Nanobody mutations at the surface of a Bifidobacterium hydrolase

The starting design is a nanobody that rests against helices and loops of a haloacid dehalogenase-like hydrolase from Bifidobacterium, mainly through CDR3. All structures and binding outcomes here come from computation, not experiment.

Target sequence: MARYDAVFFDLYGTLIDIRTDEWSQAAWEALRVALNDAGAGYADGDEAKRRFDEELAREMSGHEDDRWYEPEYIPVYQRMLAAHGVDADESTARAIGWVFRHSTTSLFRLYPGVLELLEALGKAGIRTVLVSNAQSSFTRPELALLGLDKALDRILISSEEGTRKPGPKLFELALRREGIDAKRAVMVGNDTTCDIAGAASAGIDGIYLHTEISPESDPDECPQALLSCKGADYGAVLDFVLGRD

Starting nanobody: EVQLVESGGGLVQPGGSLRLSCAASGRVTSNTPLAWYRQAPGKGRELVAGILWDDSIHYADSVKGRFTISRDNAKNTLYLQMNSLRPEDTAVYYCAASETWLDVMYGVWANDKVYWGQGTLVTVSS

The predicted pose of the binder on its target:
Amino acid sequence: MARYDAVFFDLYGTLIDIRTDEWSQAAWEALRVALNDAGAGYADGDEAKRRFDEELAREMSGHEDDRWYEPEYIPVYQRMLAAHGVDADESTARAIGWVFRHSTTSLFRLYPGVLELLEALGKAGIRTVLVSNAQSSFTRPELALLGLDKALDRILISSEEGTRKPGPKLFELALRREGIDAKRAVMVGNDTTCDIAGAASAGIDGIYLHTEISPESDPDECPQALLSCKGADYGAVLDFVLGRD
Amino acid sequence: EVQLVESGGGLVQPGGSLRLSCAASGRVTSNTPLAWYRQAPGKGRELVAGILWDDSIHYADSVKGRFTISRDNAKNTLYLQMNSLRPEDTAVYYCAASETWLDVMYGVWANDKVYWGQGTLVTVSS
């Protein structure tokens, strides 16, 4: 008998091996070019970045008391265009965000075995739910490119829900949408704070994968997790979930 | 690619003062958000003070009026002047840098977008 009815997954450093550089001058220049192709008049990447930071601060306004609030970047891009007289729809803003994200990215792939894991869990009747701190305009295209949008049963992205890990609300929302008790779910993640401690705050068991994307200060093993793995050991994850260990 | 080196920690009596320095190198510029965090034994890292993209300054409530953050862009160095020190200020103090101010303000969520220094120990004890 499987230990759980659902497995909640973190994305970056758990299912996806990725390297991004948001410090890249080239990425901010690419954002500037995309905004100007849509009709804006930003002079350089530095000006675009300063306006992005200003508009993000406006998006955070009124949410200062919400420790775990996650803003959506789509309205930020829309206001950056509006500052230059361009009334952009959501699809245009998403495309602009994607240009920036793509420009930051130097490595982007599934860890080996992800799709096999998700298929095996599905065949065992176990729901697979993504619970990710992420931006919709970055992450939705990435999921589609890797086939994860079709392989996962449900996808929760913090910017779409307005709340992020390690706060309990995103986990509680996943439980509610799946219609399951917290004790019937397990969180698989690479971050001892955001994933394991965050899930525990909502009564959800944790499985820890220590990957190269795990925070530098995080240990090889997480005491709060029921299972700690070196790297993305999906065989160990599957065995534990199915009760075969 | 980003390096942050803290100095200036030490042992000081309650009511005393210390000045911490963080020498930044690599990709850090005058527009890079910078912050001081601290971690007391057995606790998580917490924001102490930050300088944001527009040079605005934010302090944690626990240090307002006692600590002053500043930076010297010519030397690429961040400072924390700590006055009226209390035993509860005992912690390892870390310099942090990120490309975005949001990550600096909330960067304790442990992602690789925030660079940390090695830390400098401040002990406030009689």

Numbering runs sequentially along each chain and follows no antibody scheme. Nanobody residues V2, R27, T32, E99 and Y115 gather around target W23, while nanobody W101 lies along the target helix bearing D53, L56, A57 and M60. Below, residues belong to the nanobody unless marked as the target's.

Problem: The first candidate combines E99→I and Y115→W in CDR3. E99 touches target E22 and W23 and forms a salt bridge and backbone hydrogen bond with target K49. Y115 leans on target W23. What happens?

Solution: The pair is expected to reduce affinity. No reliable pose emerges, so contacts cannot explain why.

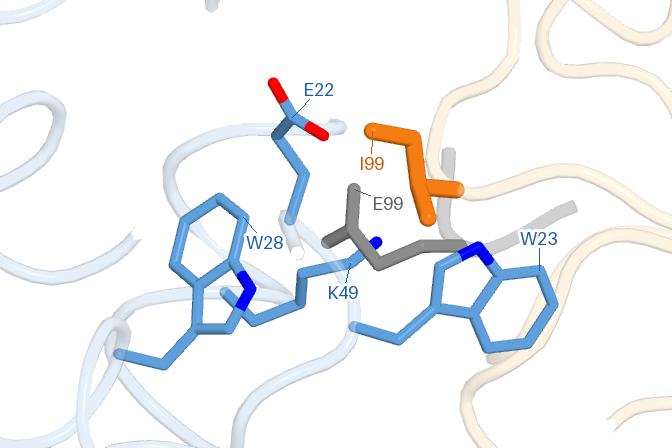
E99→I near target E22, W23 and K49, with the old side chain gray, the new one orange and target residues blue. Here and below, any dashes link polar atoms that lie close in one sampled model; the text goes by what most predictions agree on, which may be fewer bonds.

Problem: W109 rests on target R164, while K113 forms a salt bridge with target E22 and lies near the like-charged target R101. How do W109→M and K113→Y in CDR3 fare?

Solution: Predicted affinity falls, and the placement is uncertain. Losing either the broad ring or the charge pair may contribute.

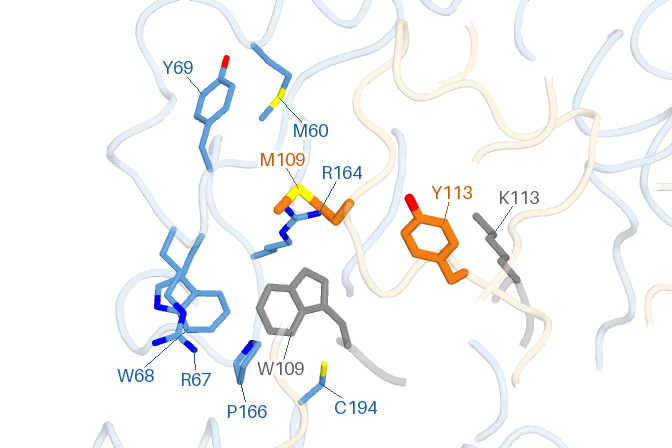
W109→M and K113→Y laid onto the earlier pose, with target W68, R164 and P166.

Problem: In CDR3, A97 grazes target W23, and Y106 lies against target M60 and R164. What follows from A97→V with Y106→F?

Solution: This candidate is expected to reduce affinity. Without a dependable pose, neither the added branching nor the missing hydroxyl can be singled out.

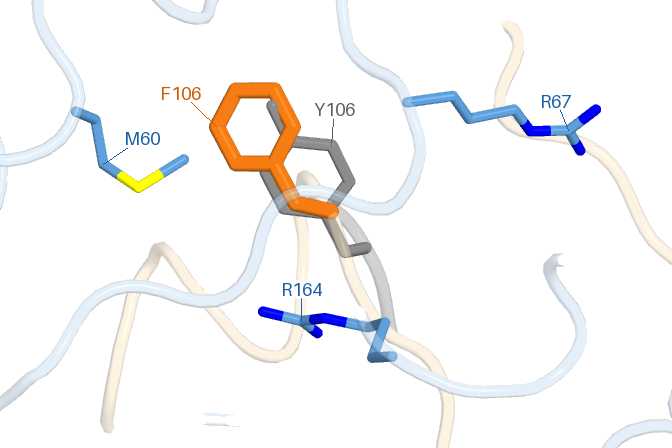
Y106→F beside target M60, R67 and R164.

Problem: S98→L changes a CDR3 residue that just reaches target W23, and K113→G replaces the salt-bridge partner of target E22. What is the effect?

Solution: Weaker binding is predicted, with no settled arrangement. Leucine might crowd the loop, or the lysine's charge might be missed.

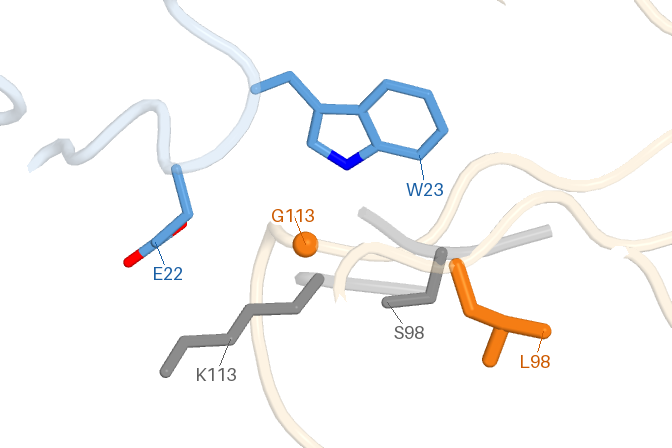
S98→L and K113→G with target E22 and W23.

Problem: A97→K alone puts a long, positive side chain where alanine brushes target W23. How does it compare?

Solution: Lysine is expected to reduce affinity. The complex cannot be modelled confidently, though the base of CDR3 may have little room to spare.

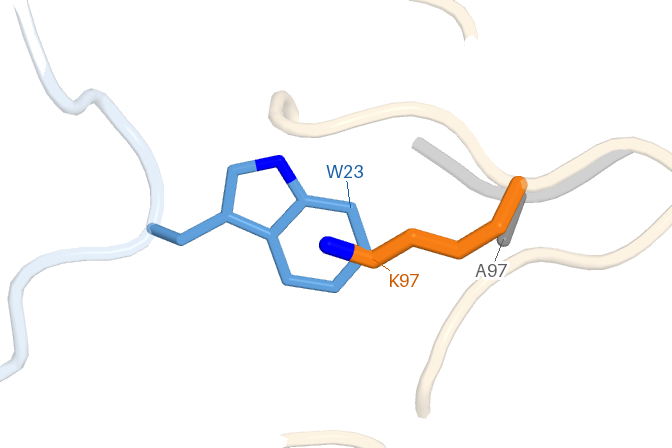
A97→K laid onto the earlier pose near target W23.

Problem: T100 in CDR3 has no consistent target contact, while Y106 touches target M60 and R164. What do T100→I and Y106→W do?

Solution: Together they lower predicted affinity. Both add bulk, but there is no trustworthy pose to show whether crowding is responsible.

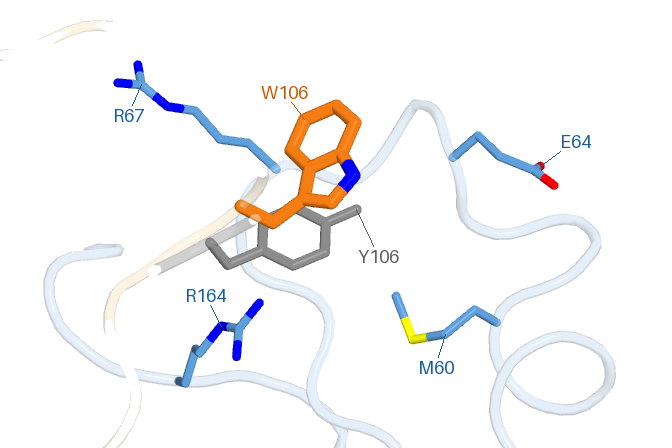
Y106→W laid onto the earlier pose near target M60, E64 and R164.

Problem: A97→V now accompanies K113→N. The alanine skims target W23, and the lysine pairs with target E22. Which way does affinity move?

Solution: A reduction is expected, and the binding geometry is unresolved. Neutral asparagine cannot keep the salt bridge, although valine could also be at fault.

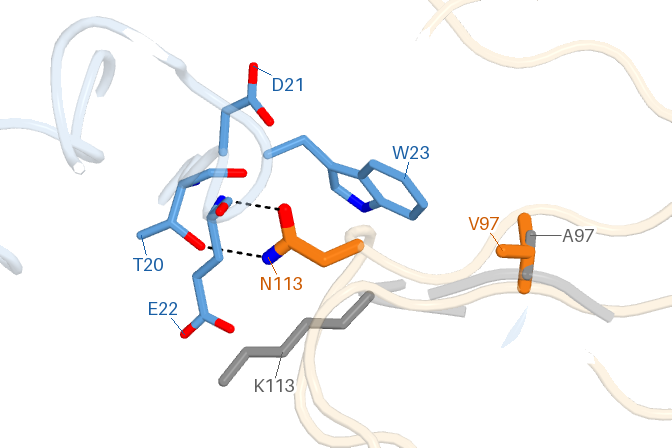
A97→V and K113→N with target D21, E22 and W23.

Problem: L102 in CDR3 sits against target M60 and P71. What does the aromatic ring of L102→F bring?

Solution: The mutation is expected to reduce affinity, so the starting design remains the best design so far. No clear pose is available, but leucine's shape may fit better than a larger, flat ring.

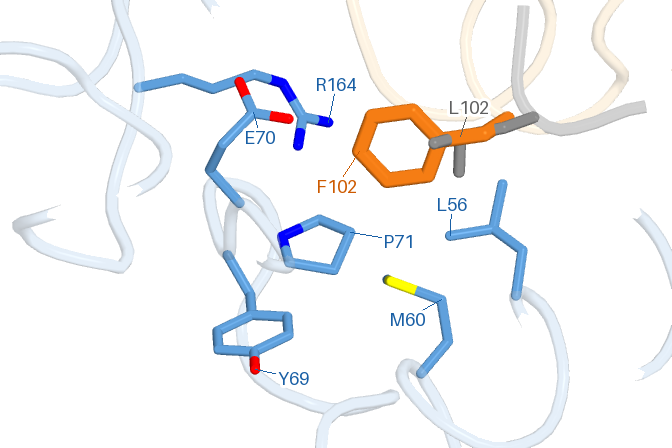
L102→F among target L56, M60 and P71.

Problem: W53→N replaces a CDR2 ring lying on target D53 and E54. E99→P replaces the glutamate that touches target E22 and W23 and pairs with target K49. What results?

Solution: This candidate is expected to enhance affinity greatly and becomes the best design so far. The nanobody shifts, and N53 hydrogen-bonds to target E54. P99 loses the salt bridge but keeps the backbone hydrogen bond to target K49 and the packing against target E22 and W23. N31 gains hydrogen bonds to target K49 and the backbone of target D46, and L52 meets target D53, while W101 and Y106 leave target M60. A smaller residue at 53 and a stiffer CDR3 may allow better seating, but their contributions cannot be separated.

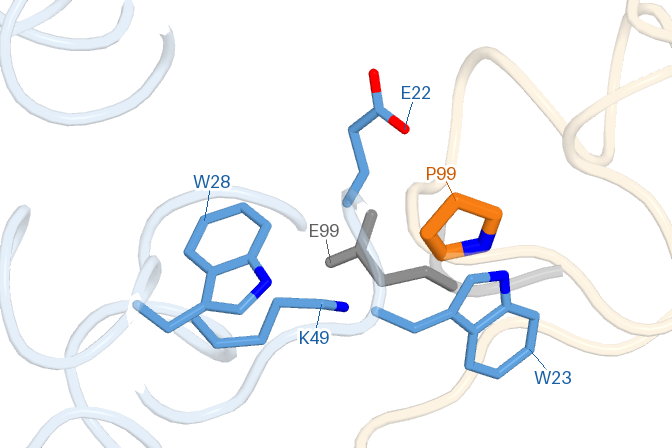
E99→P near target E22, W23, W28 and K49.

Problem: Y106 now touches target R164 and hydrogen-bonds to the backbone of target Y69, and Y115 rests on target W23. How do Y106→D and Y115→M fare?

Solution: A large drop in affinity is predicted. D106 forms a salt bridge with target R164 but lacks the bond to target Y69, and M115 still touches target W23. Elsewhere, L52 leaves target E54, T100 leaves target W28, and W101 loses its backbone hydrogen bond to target D53. The new charge pair apparently cannot offset these losses.

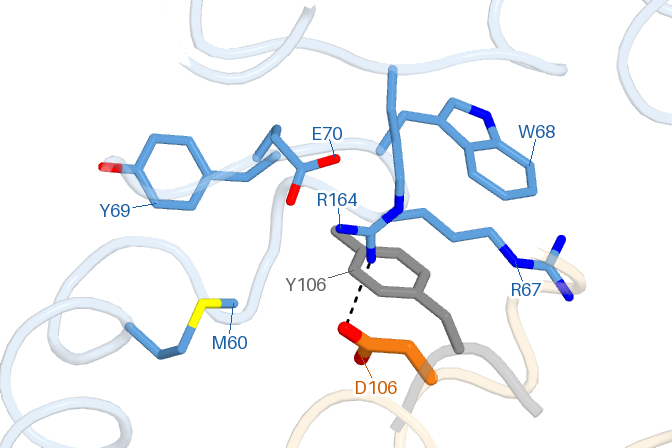
Y106→D near target Y69, E70 and R164.

Problem: R27 in CDR1 pairs with target D21 and lies on target W23, while P99 contacts target E22, W23 and K49. What happens with R27→F and P99→E?

Solution: The pair is expected to reduce affinity sharply, and no convincing pose remains. Losing arginine's salt bridge, proline's rigidity or both could account for this.

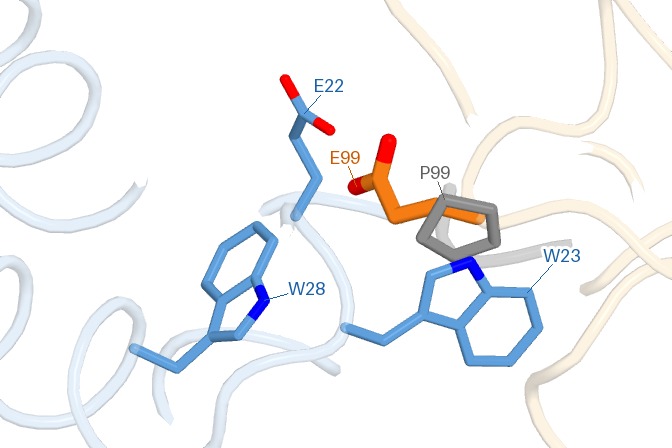
P99→E beside target E22, W23 and W28.

Problem: Y106→Q puts a flexible amide in place of the tyrosine contacting target Y69 and R164. What is the outcome?

Solution: Glutamine is expected to enhance affinity and is carried forward. It stays against target R164 without the bond to target Y69. L52 loses contact with target E54, W109 leaves target C194, and D103 approaches the like-charged target E22. These changes do not explain the gain.

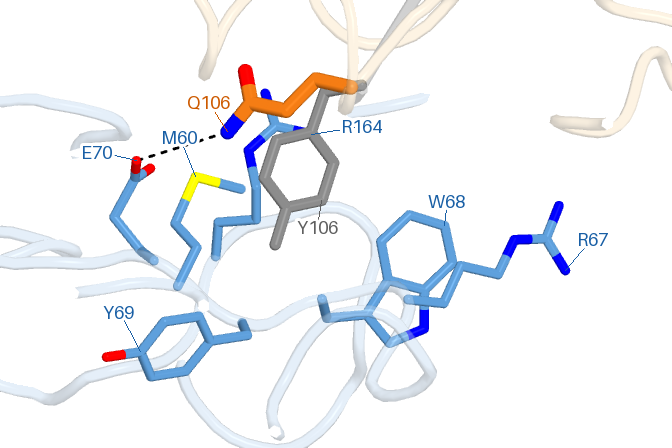
Y106→Q near target M60, Y69 and R164.

Problem: Q106 rests on target R164. What does Q106→D do on its own?

Solution: Predicted affinity falls steeply. D106 keeps the packing and adds a salt bridge with target R164, and T100 reaches target F52, but W109 loses its backbone hydrogen bond to target R164. Stripping water from a short, charged side chain near target E70 may cost more than the bridge returns.

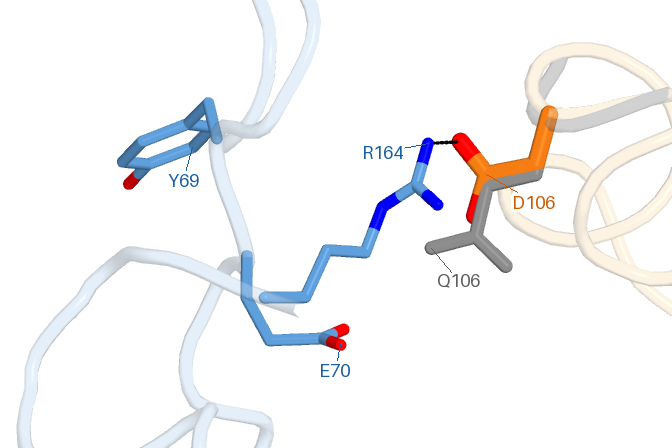
Q106→D with target Y69, E70 and R164.

Problem: P33 in CDR1 makes only glancing contact with target K49 and D53. How does P33→R compare?

Solution: Arginine is expected to reduce affinity greatly. It pairs with target D53 but sits near the positive target K49, and the nanobody shifts. Q106 and K113 gain hydrogen bonds, yet D112 nears the negative target E22, and L52, N53 and H58 lose contacts with target D53, E54 and E64, respectively. Repulsion and a displaced CDR2 probably outweigh the gains.

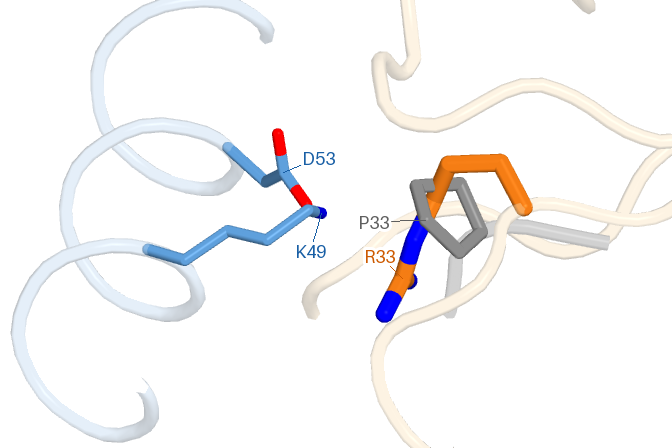
P33→R beside target K49 and D53.

Problem: S56 in CDR2 grazes target E54, and S98 brushes target W23. What follows from S56→V with S98→G?

Solution: The combination is expected to enhance affinity, and both mutations are kept. V56 only skims target E54 and A57, as G98 does target W23. However, T100 now packs against target F52, K113 gains a backbone hydrogen bond to target W23, and D103 is no longer close to target E22. The benefit may come indirectly from loop adjustment, with neither mutation isolated.

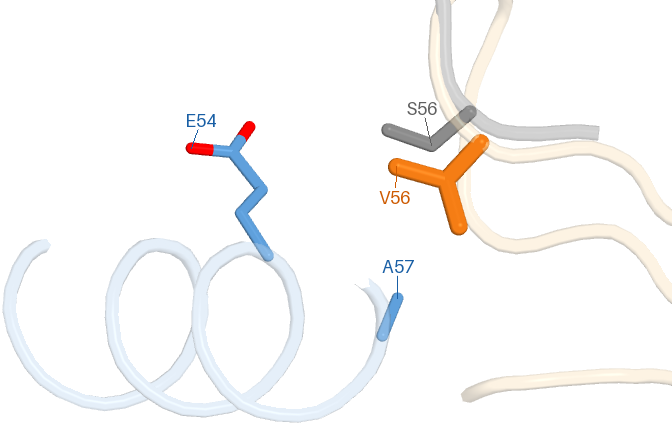
S56→V near target E54 and A57.

The best design overall carries W53→N, S56→V, S98→G, E99→P and Y106→Q, and is predicted to bind far more strongly than the start.

Final nanobody: EVQLVESGGGLVQPGGSLRLSCAASGRVTSNTPLAWYRQAPGKGRELVAGILNDDVIHYADSVKGRFTISRDNAKNTLYLQMNSLRPEDTAVYYCAAGPTWLDVMQGVWANDKVYWGQGTLVTVSS

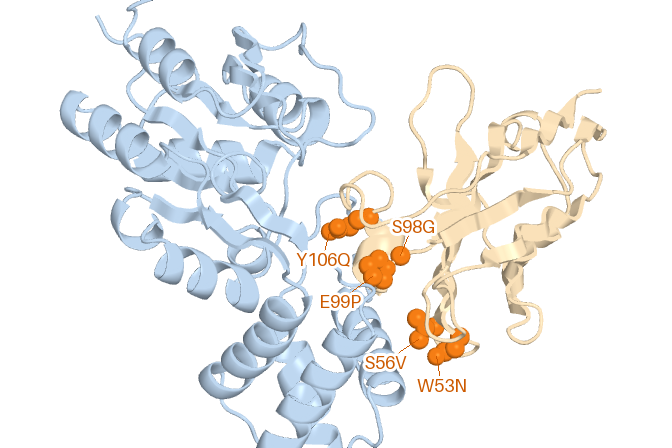
The final complex, with the target pale blue, the nanobody pale orange and side chains that differ from the start as orange spheres.

For this target, the predictions favor surrounding target W23 with V2, R27, T32, P99 and Y115, with the positive R27 also pairing with target D21. They favor hydrophobic CDR3 side chains, with W101, L102 and M105 around target M60 and the broad ring of W109 against target W68, P166, T193 and C194. Neutral amides suit the charged patches: N31 near target K49 and R50, N53 at target E54, and Q106 on target R164. Proline at 99 is supported only alongside N53, and glycine at 98 only alongside V56.

The predictions disfavor lysine at 97, phenylalanine at 102, and especially aspartate at 106 and arginine at 33. Those last two each add a salt bridge yet lower predicted affinity, so a new charge pair is best judged together with the contacts it disturbs.